# Nanobody substitutions against Tepidibacter MltG

A leucine at the end of a helix is the landmark of this site on the endolytic transglycosylase MltG from Tepidibacter. An asparagine and an aspartate precede it, and a strand bearing valines and aromatic residues runs nearby. The binder is a 119-residue nanobody.

Target sequence, possibly a single domain: MNINTTIEDTKTPSEDNSKIAMQDVVYFQVKSGQSGAQVASNLEDLGLIESSQDFLAKLKELNLENSIKANTYKLKTELSIDEIISILTK

Starting nanobody: QVQLQESGGGLVQAGGSLRLSCAASGTDLSTKTMGWYRQAPGKQREWVAGISPSGTEIYADFVKGRFTISRDNAKNTVFLQMNSLKPEDTAVYYCNRGALRRPYSDGPWGKGTQVTVSS

The two are predicted to dock like this:
Amino acid sequence: MNINTTIEDTKTPSEDNSKIAMQDVVYFQVKSGQSGAQVASNLEDLGLIESSQDFLAKLKELNLENSIKANTYKLKTELSIDEIISILTK
Amino acid sequence: QVQLQESGGGLVQAGGSLRLSCAASGTDLSTKTMGWYRQAPGKQREWVAGISPSGTEIYADFVKGRFTISRDNAKNTVFLQMNSLKPEDTAVYYCNRGALRRPYSDGPWGKGTQVTVSS
């Protein structure tokens, strides 16, 4: 095992670490050929949703798993899963 | 033991380009969402761009197509190609793990690399 888990919970080396400003709007890309599961995983990995499983389950419930189009989407941060699905499946 | 080393900054005129690098040791970046952040004097550190483990990119609105984040997992390195630079891009640039809903990047932070864009 090469991952060093002795991560100090020390703050950054700078003396006064400012809080990180969050952006109100981001650009998220869905590439051609990505499945609904891959889109959900990317949304979670990038911090736009809490649970890729919930996102994918909602897509399946709505029968929209194959309705997400490749595009670059302008998304507000803090959108709900339902709001993101609405944007990605227009 | 985890170390992040940013490099590639410098002084450039507006309209110019720079390519930043972030080399990591003590951790494997290939399984991590990675981000670039920047901090101008007297301002909060702000997120600039992110890249998922699968290579999917996400950008802050102010980037407007001018920057490109990328990764080279064989070199355990993340890059930021910065084009069409503007004076307001002047800041110290840092890499770190970053997800939008996890604004408290899991340190440590490197020392950063200074980017200065003159008008």

Numbering is sequential along each chain and follows no antibody scheme. Nothing here is measured in a lab: structures are predicted, and each effect is judged by a computed score of the interface.

Initially, the nanobody's CDR2 spans target N42, L46 and the V26–F28 strand. CDR3 covers target L46–L48, while the framework meets target I20–Y27. All substitutions are in the nanobody, and each mutant is compared with the parent, the best design so far.

## 1. E57Q/L100E

E57Q/L100E is predicted to impair binding, and the parent stays. In CDR3, L100 rests on target V26, G47 and L48 and pairs backbones with L46. Glutamate gives these up for target Q23, plausibly because a charge suits that nonpolar patch poorly. CDR2 position 57 only grazes target Y27 and Q29 in either form.

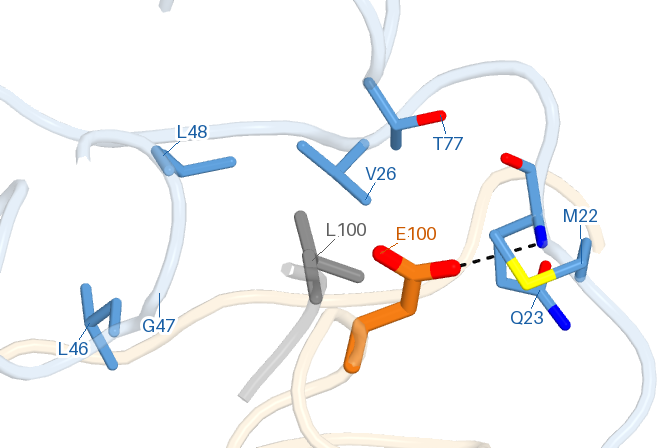
L100E near target Q23, V26 and L46–L48, with the old side chain gray, the new one orange and target residues blue. These views use one predicted model apiece and draw its polar contacts as dashes; only those that persist from model to model count as bonds in the text.

## 2. G50Y/R101I

With G50Y/R101I, predicted binding diminishes sharply, and the mutant is dropped. No reliable pose emerges, so explanations rest on the parent. Isoleucine cannot keep the salt bridge from CDR3's R101 to target E50. In CDR2, tyrosine may crowd the space where glycine just reaches target L46.

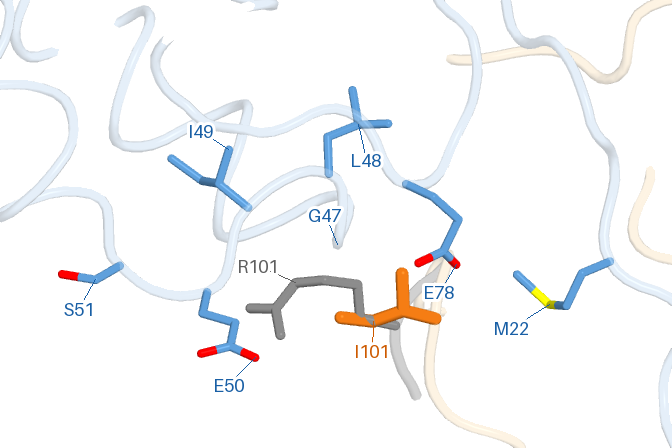
R101I overlaid on the parent's pose, near target G47, L48 and E50.

## 3. S52T/G98F

S52T/G98F leaves the score essentially level, so the parent is retained. Threonine preserves CDR2's hydrogen bond to target N42 and its contact with L46, and adds packing on N42. CDR3's F98 reaches target L46 where glycine had no steady partner, while binder P53 leaves target D45. The extra packing brings no net benefit.

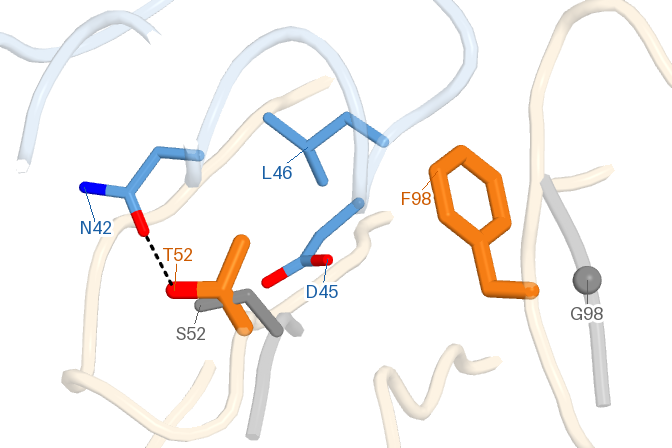
S52T and G98F beside target N42, D45 and L46.

## 4. I58Y/R101E

I58Y/R101E is far inferior by the score and is discarded. Its placement on the target is uncertain. The parent's I58, in CDR2, nestles against target V26, L46 and L48, where a rigid phenol ring may not fit. Glutamate at binder 101 could also turn the attraction to target E50 into repulsion.

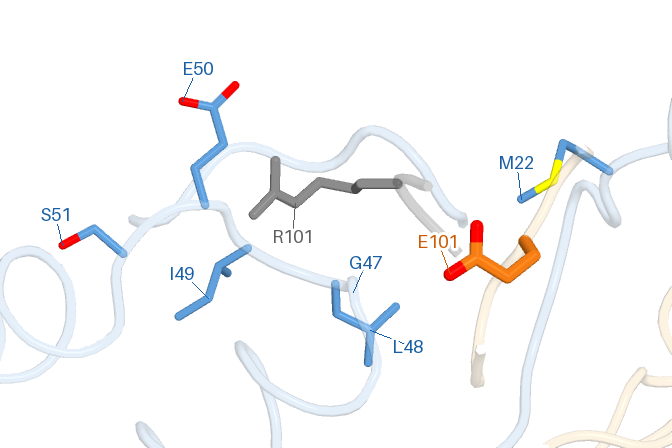
R101E overlaid on the parent's pose, near target G47, L48 and E50.

## 5. S54N/T56Y

The CDR2 pair S54N/T56Y is predicted to diminish binding and is not kept. Both original hydroxyls hydrogen-bond to target N42, and T56 also leans on target F28. Larger side chains might upset this arrangement, but the model gives no dependable pose to check.

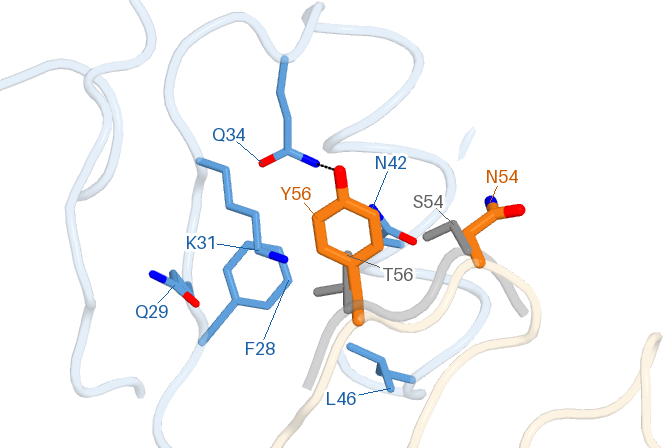
S54N and T56Y near target F28, Q34 and N42.

## 6. S52Q/T56F

For S52Q/T56F, the prediction is greatly impaired binding, leaving the parent in place. The complex cannot be modelled with confidence. Both original residues hydrogen-bond to target N42. Phenylalanine has no polar group to offer it, and glutamine may be too long for the space that serine occupies beside target L46.

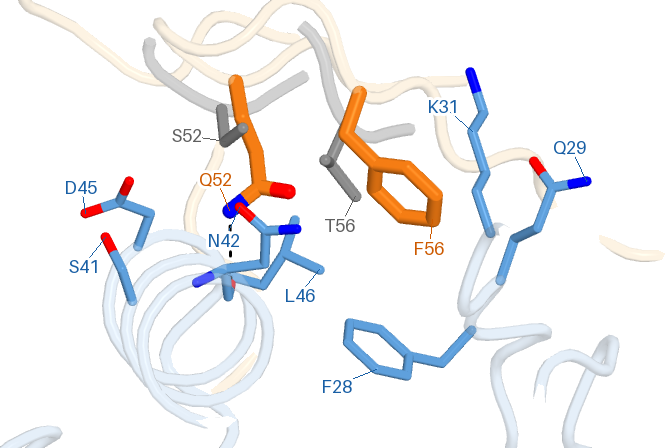
S52Q and T56F near target F28, N42, D45 and L46.

## 7. S52N/S105A

S52N/S105A is predicted to boost binding greatly and becomes the parent. Asparagine keeps serine's links to target N42 and L46, and adds a hydrogen bond and packing with D45. Its short amide, both donor and acceptor, seems well matched to this helix face. In CDR3, A105 settles on target I20, which serine only brushed. Either change could drive the gain, which comes despite binder P53 leaving target D45 and binder L100 leaving target L48.

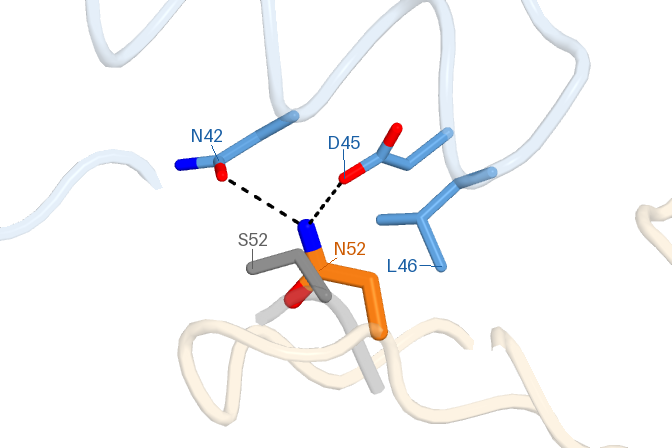
S52N beside target N42, D45 and L46.

## 8. T56N/Y59W

T56N/Y59W is superior by the score, and both substitutions carry forward. N56 gives up packing on target F28 and L46, keeps the N42 hydrogen bond, and adds bonds to Q34 and the Q29 backbone. W59 preserves CDR2's backbone pairing with target Y27 while laying its broad ring on Y27 and Q29. Binder G55 also bonds to target K31, and binder R102 forms a salt bridge with target E15. The two substitutions' shares cannot be separated.

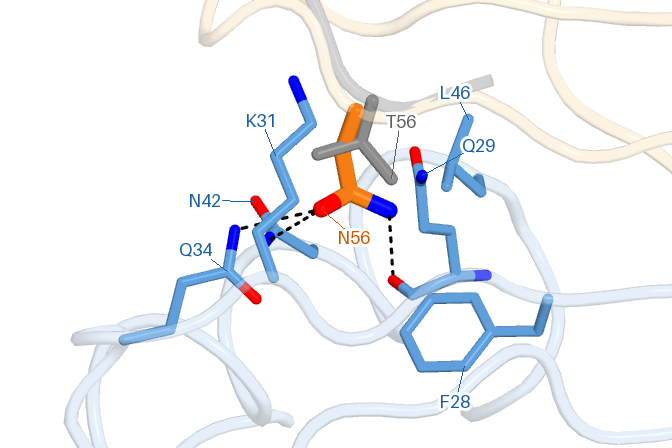
T56N among target F28, Q29, Q34 and N42.

## 9. I58M/R101K

I58M/R101K is predicted to improve binding, making it the next parent. Methionine retains target V26, L46 and L48 and also reaches F28, perhaps because a flexible chain fills this hydrophobic patch well. By now, binder R101 bonds to the backbone of target T77; lysine keeps that bond and packs on G47 and T77. Binder E57 gains backbone pairing with target Q29, while binder D61 loses its hydrogen bond to target Y27.

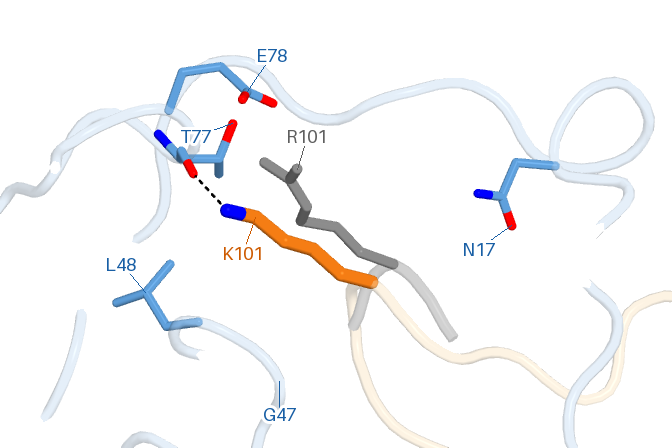
R101K near target G47, L48 and T77.

## 10. N52Y/G55W

N52Y/G55W falls far below the parent by the score and is set aside. Y52 packs on target F28, N42 and D45 and bonds to the N42 backbone, but asparagine's bond to D45 is gone. W55 loses glycine's backbone bond to target K31 and makes little contact. Binder T33 and S54 also lose their hydrogen bonds to the helix, suggesting that the added bulk disrupts the polar network.

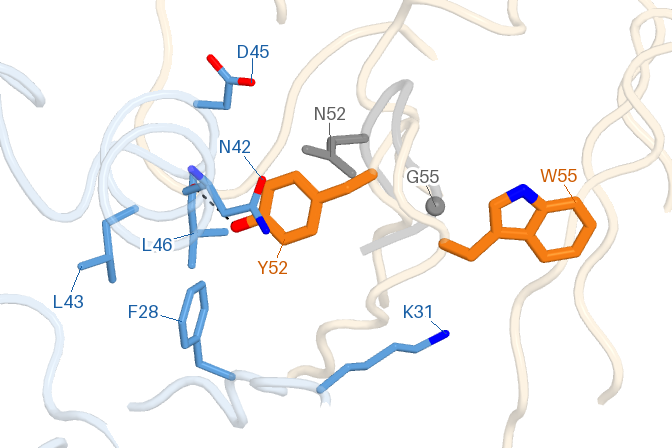
N52Y and G55W near target F28, K31, N42 and D45.

## 11. N56D/R97S

Under N56D/R97S, predicted binding is impaired, so the parent stands. D56 still bonds to target Q34 but no longer to N42 or the Q29 backbone, possibly because a carboxylate cannot donate hydrogen bonds. CDR3's R97 only skims target D9, and serine has no steady partner. Binder D106 also loses its salt bridge to target K19, so CDR3 may contribute to the decline.

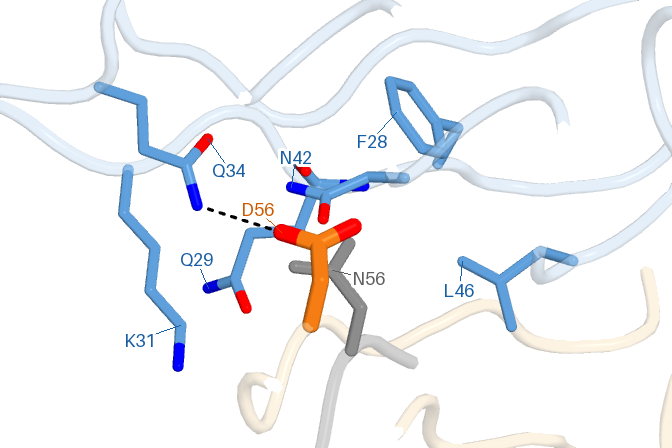
N56D near target Q29, Q34, N42 and L46.

## 12. N52E/R97W

N52E/R97W is predicted to diminish binding severely and goes no further. E52 loses the hydrogen bonds to target N42 and D45 and puts a negative charge near D45, a likely source of repulsion. The pose shifts, and CDR1's T33 detaches from target D45 and L46. W97 finds no lasting contact.

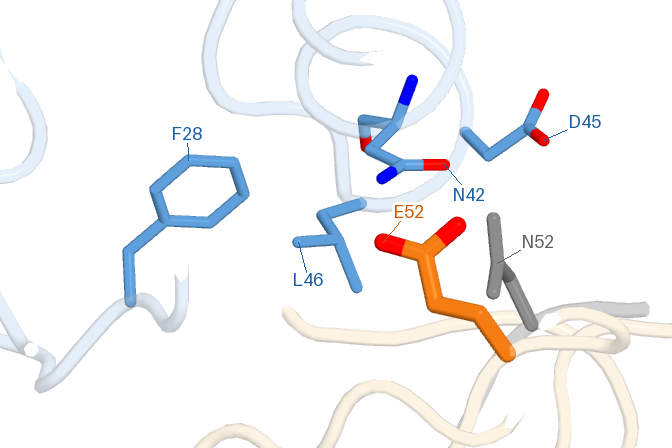
N52E beside target N42, D45 and L46.

## 13. T33Y/R102Y

The mutant T33Y/R102Y is much inferior by the score, and the parent remains. Y33 touches target L46 but lacks threonine's bond to the D45 backbone. In CDR3, Y102 loses arginine's packing on target P13 and its bond to the E44 backbone. The nanobody moves, and its L100 unpairs from target L46. Bonds to the backbone at this helix end appear hard to replace with rings.

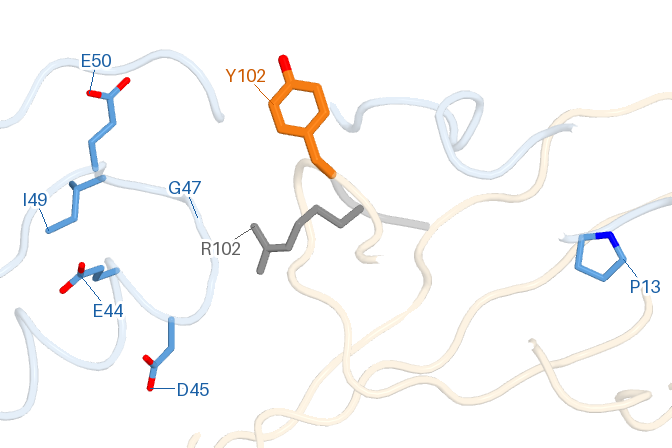
R102Y near target P13, E44 and D45.

## 14. N56Y/G107Y

N56Y/G107Y is predicted to impair binding strongly and is not adopted. Y56 packs widely and bonds to target Q34 and the Q29–K31 backbone, yet loses the N42 hydrogen bond. CDR3's Y107 has no steady contact, where glycine grazed target K11. The pose changes, costing binder T33 its packing on target D45 and L46. Local gains may therefore come at the expense of the overall fit.

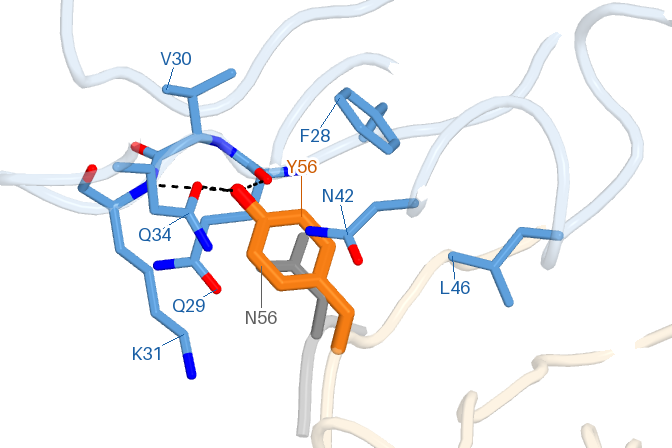
N56Y among target F28–K31, Q34 and N42.

## 15. N56M/W59D

With N56M/W59D, binding is predicted to diminish, and the parent is unchanged. M56 packs on target Q29, K31 and N42 but makes none of asparagine's hydrogen bonds. D59 keeps backbone pairing with target Y27 but loses the ring's packing on Y27 and Q29. Binder G55 and E57 lose backbone bonds too, suggesting a looser hold along the strand.

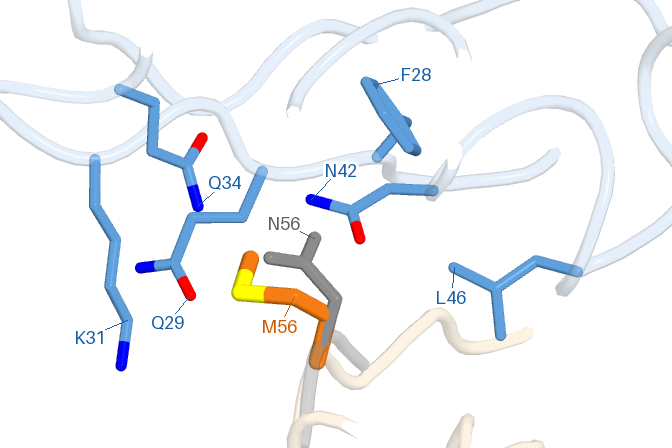
N56M near target Q29, K31, Q34 and N42.

## 16. N56T/K101R

N56T/K101R, which restores both starting residues, leaves predicted binding about unchanged, and the parent is kept. T56 bonds to target Q34 and N42 and packs on F28, Q29 and L46. R101 exchanges the T77 backbone bond for bonds to target G47 and L48. Unless the effects cancel, this hints that Y59W and I58M mattered more than their partners in mutants 8 and 9.

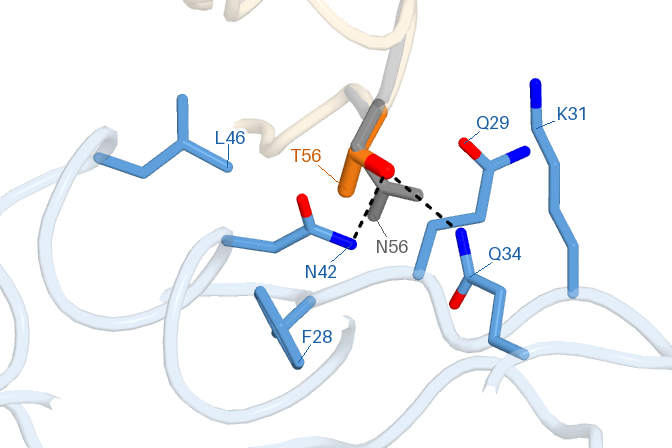
N56T among target F28, Q29, Q34, N42 and L46.

## The best design

The best design is mutant 9, which carries S52N/T56N/I58M/Y59W/R101K/S105A. It is far superior to the start by the score, and its interface is confidently predicted.

Final sequence: QVQLQESGGGLVQAGGSLRLSCAASGTDLSTKTMGWYRQAPGKQREWVAGINPSGNEMWADFVKGRFTISRDNAKNTVFLQMNSLKPEDTAVYYCNRGALKRPYADGPWGKGTQVTVSS

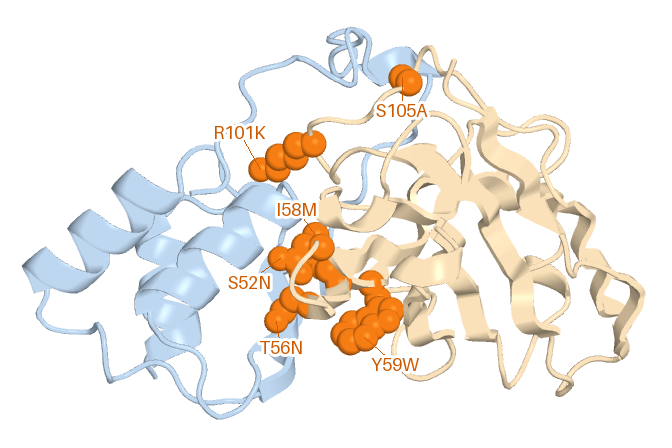
The final complex, with the target pale blue, the nanobody pale orange and side chains that differ from the start as orange spheres.

## What this target wants

Because substitutions came in pairs, preferences at single positions are inferences. Against target N42 and D45, the predictions favor short, neutral hydrogen-bonding side chains: asparagine at binder 52, threonine at 33, serine at 54, and asparagine or threonine at 56, which also reaches target Q34.

The target's V26/F28/L46/L48 patch suits an aliphatic residue at binder 58, notably methionine. Along the target strand, the predictions favor backbone pairing through binder 57, 59 and 61, with tryptophan at 59 covering Y27 and Q29. In CDR3, they favor leucine at 100 pairing with target L46, lysine or arginine at 101, arginine at 102, and alanine at 105 joining the framework on target I20.

The predictions disfavor acidic residues at binder 52, 56, 59, 100 and 101, and aromatic rings at 33, 52, 55 and 56. Above all, they disfavor trading the hydrogen bonds around target N42 and D45 for bulkier packing.